# Shaping a nanobody against a Rhodococcus DUF3263 protein

The target was a DUF3263 domain-containing protein from Rhodococcus. Its site combined a loop around Pro31, Tyr32 and Gly33, the helical residues flanking that loop, and a helix face running from Lys69 to Arg81.

The effects reported here, structures and outcomes alike, are plausible predictions from a model and remain untested.

Target sequence: MHLKNRKSHVLADTNDRFDRQMLEFALRWHPYGGGSSRLIFEEFGMDAPTYFSKLARILDADRSITSEKTRAAIRGVCAVRLHR

Starting nanobody: QVQLQESGGGLVQPGGSLRLSCAASGFTFSSYIMSWVRQAPGEGREWVSYINANGGFTYYADSVKGRFTIARDNVKNTLYLLMDSLKSDDTAVYYCARAGFDEDDDGDDVEEPVWGQGTQVTVSS

Computed backbone of the complex, before any changes:
């Protein structure tokens, strides 16, 4: 018997992993306007309106970010980037 | 060289008003999303407000909504924060910040984010 059989290094499904990556990107970039459209396309393969629309929905559904100040900031950047 | 310089802070009584200014130089100010961020003693930075490049859209943290107004003058390259009905919880150093990219989305992501040096606002009776 043995303790070293840890096959999966990543235990989340693809959608959960994308959602987590989108939140992590938002945590890094929200103080600076949310990240450029080119960087968003390079990281996620989507245009900025699609990214920020999905981010807003993910933020409402995923409570892993517990700071309401941080959540408000991310919502703010979504609003400003979606309002062209 | 890109610079942001805040001014207008000071000591004010609760209920009072202040206008902060942020003078920008060294870049095309009218092409960038701008924001105000504040930091109270012993706290992390708290986002206050965003304004888009042409000034047509603004968004506020709930804690300041209805009391603060963000504005910009793209001819004078200046960002403003008009603060009314100030309370002690508004005591902080206030920073203006520029996004690290051009909102026109021409694909140039090499620009660094820019911060000002901050201006102290103290609300005390």
């Amino acid at each position: 018997m043995h303790l070293k059989n840890r096959k999966s290094h990543v235990l989340a499904d693809t959608n959960d992993r994308f959602d987590r990556q989108m939140l992590e990107f938002a945590l890094r970039w929200h103080p600076y306007g949310g990240g450029s459209s080119r960087l968003i396309f390079e990281e996620f393969g989507m245009d900025a309106p699609t990214y920020f629309s999905k981010l807003a929905r993910i933020l409402d559904a995923d409570r892993s970010i517990t700071s309401e100040k941080t959540r408000a900031a991310i919502r703010g950047v979504c609003a400003v980037r979606l309002h062209r | 060289q890109v610079q942001l310089q805040e001014s207008g802070g000071g000591l004010v009584q609760p209920g009072g008003s202040l206008r902060l200014s942020c003078a920008a130089s060294g870049f095309t100010f009218s092409s960038y999303i701008m924001s105000w961020v504040r930091q109270a003693p012993g706290e992390g930075r708290e986002w206050v407000s965003y304004i888009n490049a042409n000034g047509g859209f603004t968004y506020y943290a709930d804690s300041v909504k209805g009391r603060f107004t963000i504005a910009r003058d793209n001819v004078k390259n200046t960002l403003y924060l008009l603060m009314d009905s100030l309370k002690s919880d508004d005591t902080a150093v206030y920073y203006c910040a520029r996004a690290g990219f051009d909102e026109d989305d021409d694909g140039d992501d090499v620009e660094e984010p820019v911060w000002g040096q901050g201006t102290q606002v103290t609300v005390s009776s």

Numbering is sequential along each chain, with no antibody scheme. Substitutions always refer to the binder, and each candidate was compared with its parent, the best design up to that point.

## CDR3 and the target's loop

The first candidate was Ala99Gly + Gly107Phe + Pro113Thr, all in CDR3. Ala99 had grazed target Tyr32 and Gly33, the Gly107 backbone had hydrogen-bonded to target Arg38, and Pro113 had rested on target Tyr32. It was predicted to bind far worse. No reliable pose emerged, perhaps because the substitutions changed CDR3's preferred shape.

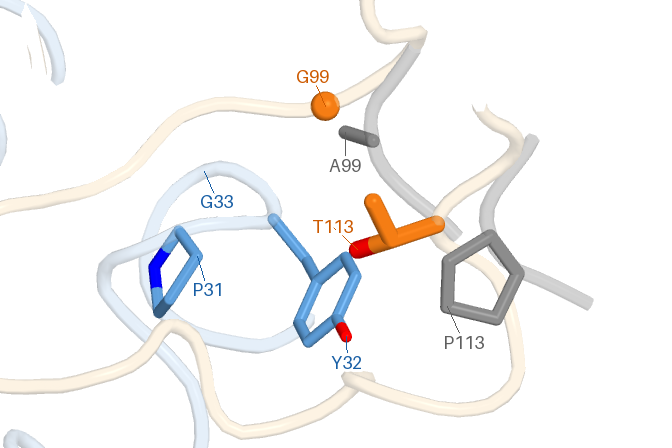
Ala99Gly + Pro113Thr overlaid on the parent's pose, with old side chains gray, new ones orange, and target Pro31, Tyr32 and Gly33 blue. The close-ups each come from a single predicted structure, whose polar contacts are dashed; the description keeps to bonds found in a majority of the models.

Tyr50Pro + Phe101Ile + Pro113Ala reached across the site. Tyr50, in CDR2, had hydrogen-bonded to the target's His30 backbone and covered its Gly76, Val77 and Val80. Phe101 had met target Gly33, Gly35, Ser36 and Arg81, and Pro113 target Tyr32. The candidate underperformed in silico and could not be placed confidently. Losing both rings probably removed useful packing.

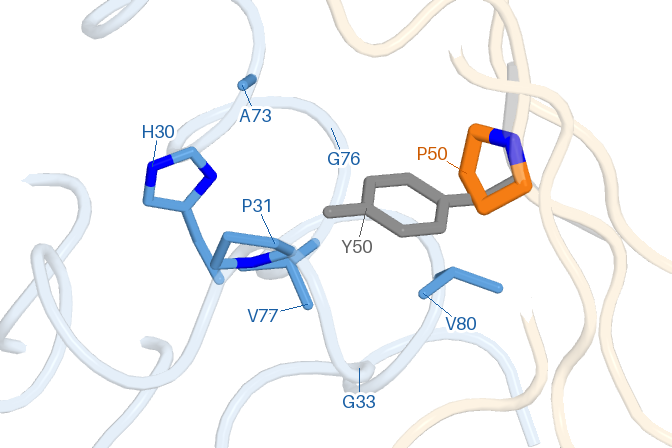
Tyr50Pro overlaid on the parent's pose, near target His30, Gly76, Val77 and Val80.

Next came Ile33Leu + Ala99Phe + Asp105Thr. Ile33, in CDR1, had touched target Val80, Ala99 had skimmed the target's loop, and Asp105 had lacked a steady partner. Predicted to bind far more tightly, this became the parent. Leu33 kept the Val80 contact, Phe99 reached target Gly33 and Val77, and Tyr50 moved its hydrogen bond to the target's Ala73 backbone. Framework Glu43 gained a salt bridge with target Lys69. The new ring may have filled space between loop and helix, though its contribution was not isolated.

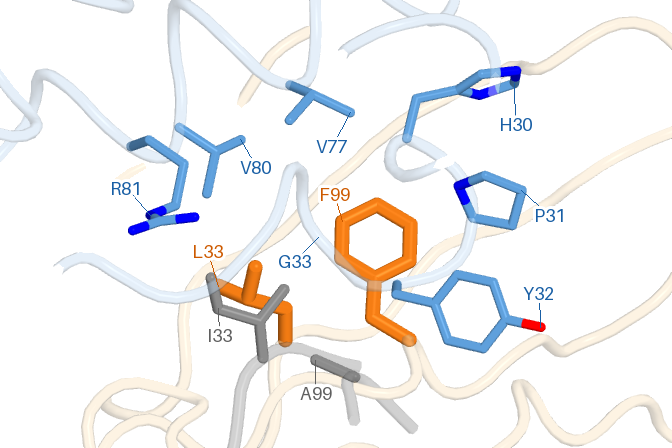
Ala99Phe + Ile33Leu beside target Gly33, Val77 and Val80.

## Between the loop and the helix

Leu33Gly + Phe57Asn + Phe99Ile altered Leu33 on target Val80, CDR2's Phe57 on target Ala79, Val80 and His83, and Phe99 on target Gly33 and Val77. By the model, it was far less likely to bind. It found no dependable pose, plausibly because smaller side chains left the hydrophobic helix face uncovered.

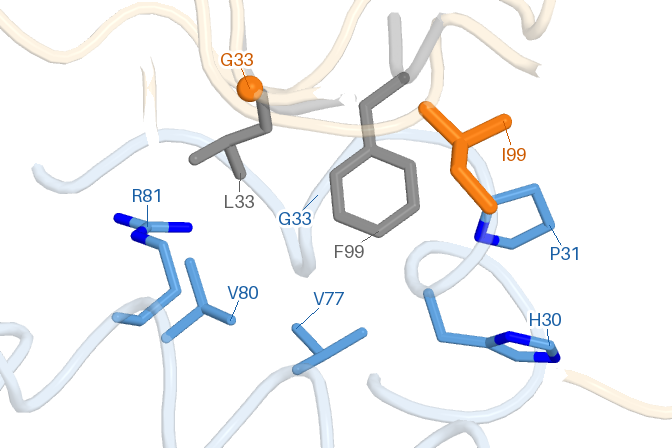
Phe99Ile + Leu33Gly overlaid on the parent's pose, near target Gly33, Val77 and Val80.

In Leu33Asp + Gly107Leu + Glu112Trp, the old leucine had met target Val80, the glycine had brushed target Ser36, and the glutamate had packed against and hydrogen-bonded to target Tyr32. Predicted binding was much weaker, with no clear pose. A charge beside the nonpolar valine was one possible cause.

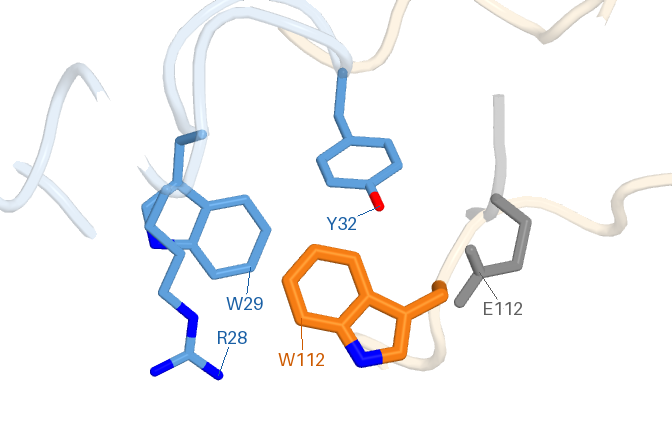
Glu112Trp with target Arg28, Trp29 and Tyr32.

Phe57Thr + Phe99Ile + Gly107Arg replaced two rings touching the target's helix and the glycine near target Ser36. It underperformed badly in silico, and its placement was uncertain. Short, branched side chains may have been poor substitutes for broad aromatic faces.

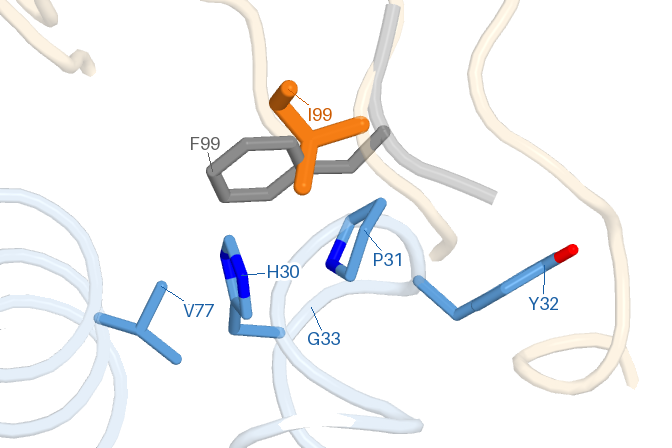
Phe99Ile overlaid on the parent's pose, near target Tyr32, Gly33 and Val77.

## Around the target's Pro31 and Tyr32

Glu112Leu + Pro113Ser changed the glutamate bonded to target Tyr32 and the proline lying against target Pro31 and Tyr32. The pair was predicted to stabilize the complex and was carried forward. Leu112 only grazed Tyr32, while Ser113 packed against it and hydrogen-bonded to the Pro31 backbone. Binder Trp47 gained target His30 and Pro31, and Phe99 traded target Val77 for Val80. Serine's hydroxyl may have helped by satisfying a backbone carbonyl, although binder Gly100 lost its own bond to Pro31.

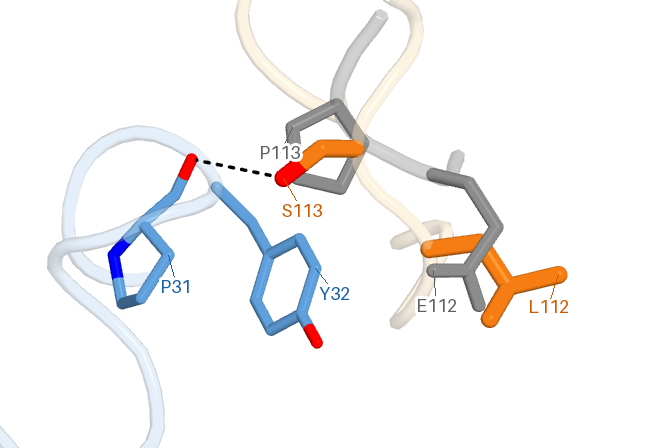
Pro113Ser + Glu112Leu beside target Pro31 and Tyr32.

Asn52Leu + Val110Pro + Glu111Lys followed. Asn52, in CDR2, had hydrogen-bonded to the target's Arg84 backbone, and Val110 had brushed target Trp29 and Tyr32. Glu111 had formed a salt bridge with target Arg28, leaned on Trp29 and bonded through its backbone to Tyr32. The candidate was predicted to bind far more weakly and lacked a trustworthy pose. Lysine facing arginine could have turned attraction into repulsion.

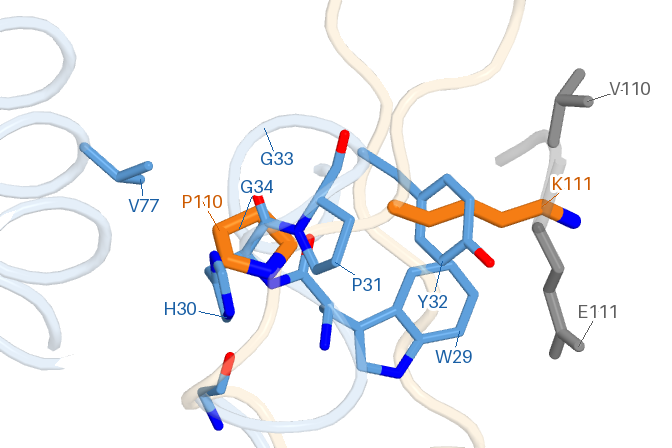
Glu111Lys + Val110Pro overlaid on the parent's pose, near target Trp29, Pro31 and Tyr32.

Leu33Ile + Phe99Ala + Ser113Pro restored three starting residues. Leu33 had touched target Val80, Phe99 target Gly33, Val80 and Arg81, and Ser113 target Pro31 and Tyr32. Computed binding was far worse. The pose shifted, Ala99 hardly reached the target's loop, and binder Asp109 lost its contacts with target Trp29 and the Ser36 backbone. Ile33 and Pro113 still packed, so the missing ring and serine hydrogen bond were plausible causes.

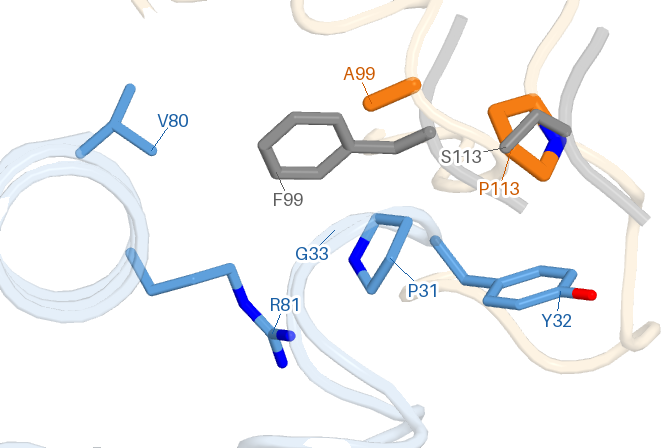
Phe99Ala + Ser113Pro with target Pro31, Tyr32, Gly33, Val80 and Arg81.

## The helix face around Ala79 and Val80

Tyr59Phe + Asp106Pro changed a CDR2 tyrosine lying on target Gly76 and Ala79 and a CDR3 aspartate just reaching target Ser37 and Arg38. The model rated it much less likely to bind and gave no firm pose. The contacts did not explain this, though proline may have distorted CDR3.

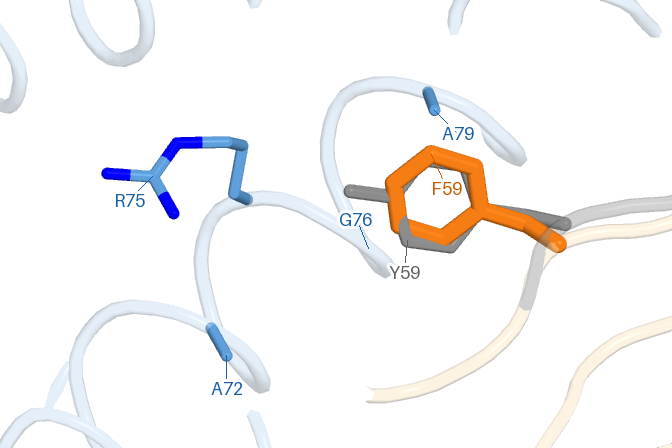
Tyr59Phe beside target Ala72, Arg75, Gly76 and Ala79.

Leu33Ile + Val110Thr swapped the leucine on target Val80 and the valine skimming target Trp29 and Tyr32. It was predicted to bind worse. Both new residues kept those contacts, while binder Trp47 left target His30 and Pro31 for Ala72 and Gly76. That rearrangement may have mattered, but neither substitution could be singled out.

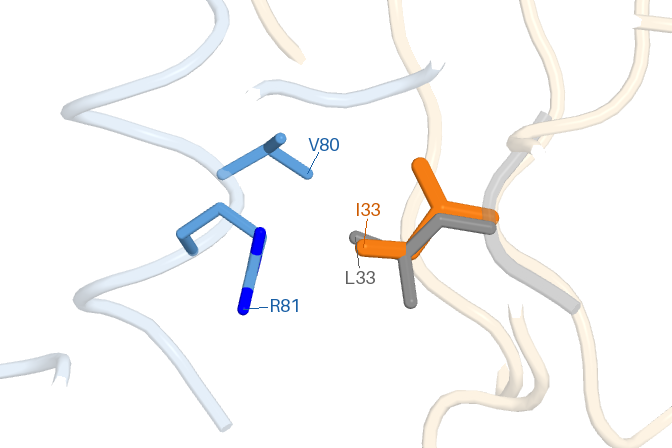
Leu33Ile with target Val80 and Arg81.

Leu33Lys + Asp109Lys put positive charges at two contact points. Leu33 had covered target Val80, while Asp109 had nestled against target Trp29, Ser36 and Leu39, hydrogen-bonding to the serine's backbone and side chain. This was predicted to destabilize the complex severely, leaving no settled pose. Lysine cannot accept hydrogen bonds as aspartate does, and probably suited the valine poorly too.

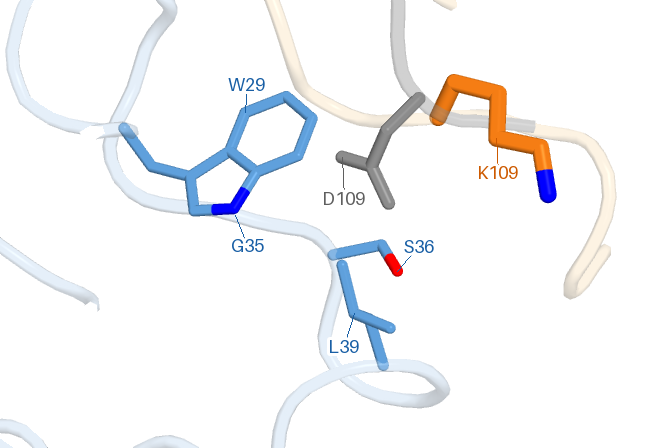
Asp109Lys among target Trp29, Gly35, Ser36 and Leu39.

## CDR2 and CDR3 across the site

Asn52Ser + Gly100Tyr + Ser113Phe altered residues that had hydrogen-bonded to the target's backbone at Arg84, Tyr32 and Pro31, respectively. In silico it greatly underperformed the parent. No convincing pose formed, possibly because the rings crowded the close approach between the two backbones.

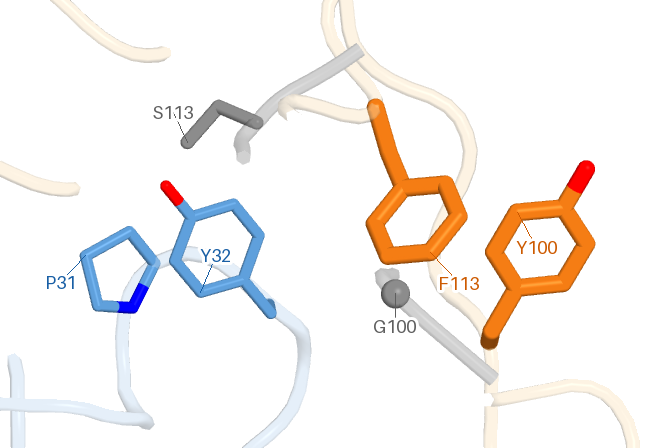
Ser113Phe + Gly100Tyr beside target Pro31 and Tyr32.

Phe57Val + Phe99Thr replaced two rings that had shared target Val80, with Phe57 also on target Ala79 and His83, and Phe99 on target Gly33 and Arg81. Much weaker binding was predicted, and the pose was unresolved. Lost hydrophobic coverage again seemed the likely reason.

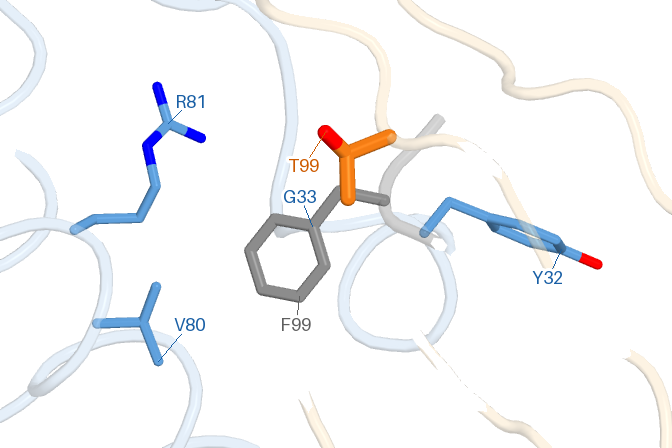
Phe99Thr with target Tyr32, Gly33, Val80 and Arg81.

Asn52Leu + Glu111Asp changed the binder's partners for target Arg84 and Arg28. By the model, binding became far less likely, with no reliable placement. Leucine's side chain cannot hydrogen-bond, and aspartate may have been too short for the salt bridge. Either could have been responsible.

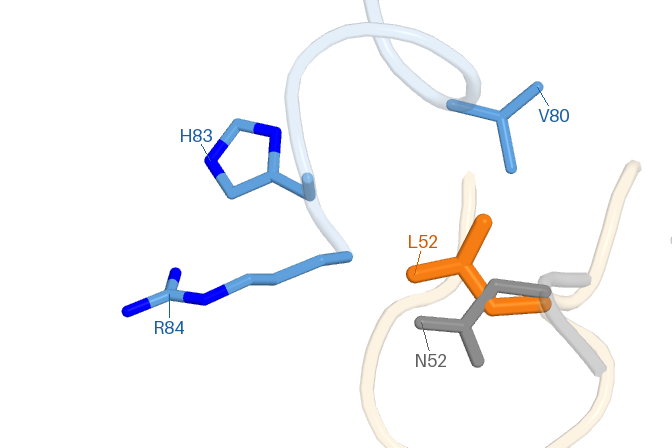
Asn52Leu overlaid on the parent's pose, near target Val80, His83 and Arg84.

Phe57His + Ser113Asn exchanged the ring on target Ala79, Val80 and His83 and the serine bonded to target Pro31. It was predicted to bind much worse and could not be positioned with confidence. Histidine may have been too polar for its patch, or asparagine too large for the serine's place.

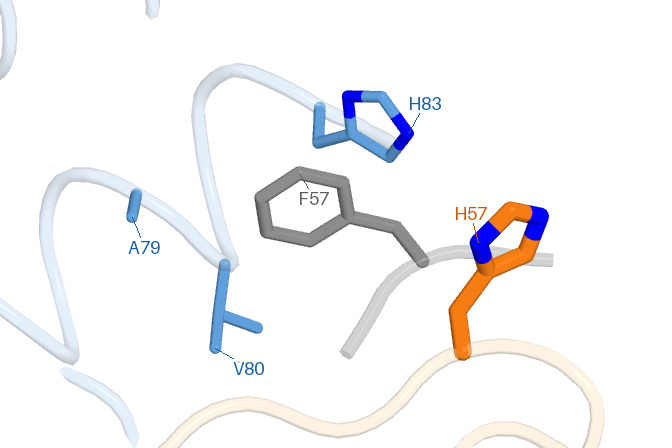
Phe57His beside target Ala79, Val80 and His83.

Val110Pro + Glu111Gly + Ser113Thr reworked the stretch that had run along target Arg28, Trp29, Pro31 and Tyr32. The model predicted a strongly destabilized complex without a definite pose. Glycine could not keep the salt bridge, and a neighboring proline may have redirected the backbone.

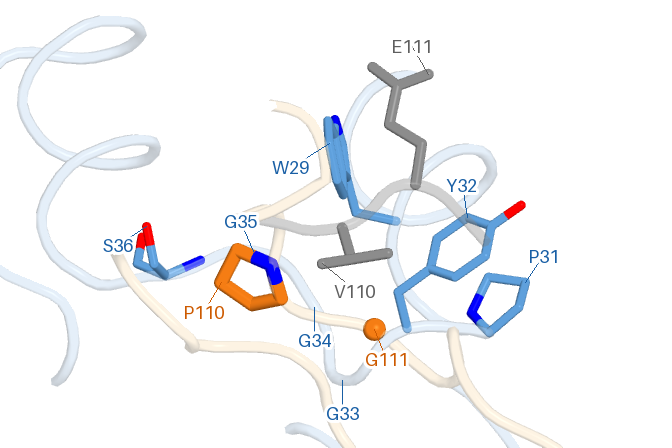
Val110Pro + Glu111Gly overlaid on the parent's pose, near target Trp29, Tyr32 and Ser36.

In Phe99Pro + Glu111Asp + Leu112Gly, the old ring had bridged the target's loop and helix, the glutamate had paired with target Arg28, and the leucine had grazed target Tyr32. The candidate underperformed by a wide margin in silico. Its pose was uncertain, perhaps reflecting both lost packing and a reshaped CDR3.

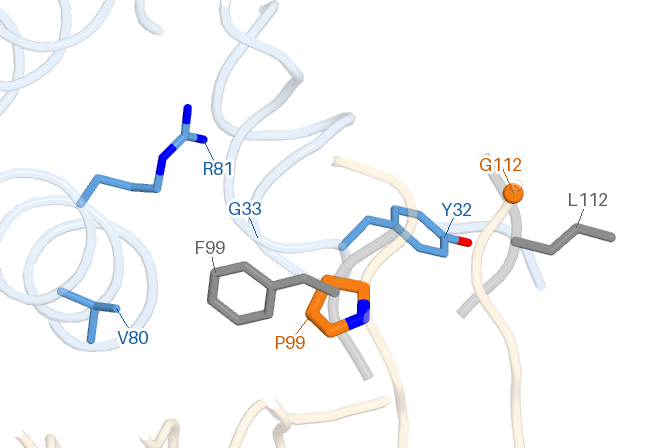
Phe99Pro + Leu112Gly with target Tyr32, Gly33, Val80 and Arg81.

## The whole interface

The best design carried Ile33Leu + Ala99Phe + Asp105Thr + Glu112Leu + Pro113Ser. It was predicted to bind far better than the starting nanobody, with moderate confidence in its modelled interface.

Final sequence: QVQLQESGGGLVQPGGSLRLSCAASGFTFSSYLMSWVRQAPGEGREWVSYINANGGFTYYADSVKGRFTIARDNVKNTLYLLMDSLKSDDTAVYYCARFGFDEDTDGDDVELSVWGQGTQVTVSS

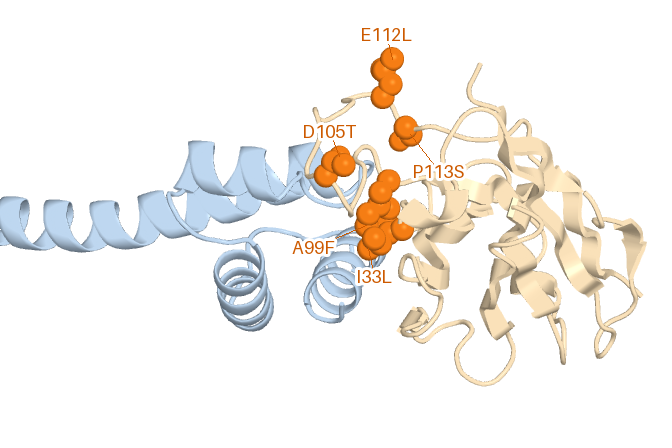
The final complex, with the target pale blue, the binder pale orange, and side chains that differ from the start as orange spheres.

The predictions favored hydrophobic cover around target Val80, supplied by binder Leu33 and the rings of Tyr50, Phe57, Tyr59 and Phe99, with Trp47 and Phe101 spanning helix and loop. Along the target's Pro31 and Tyr32, they favored small, hydrogen-bonding binder residues, Gly100 and Ser113. At the rim, the preferred design paired binder Glu43, Asp108 and Glu111 with target Lys69, Arg38 and Arg28, while binder Asp109 and Asn52 hydrogen-bonded to target Ser36 and Arg84.

Because substitutions always came in groups, these individual preferences remained inferences. Taken together, the predictions argued against charge or glycine at binder position 33, smaller or polar replacements at 57 and 99, bulk at 100 and 113, lysine at 109 or 111, and new prolines in the binding loops.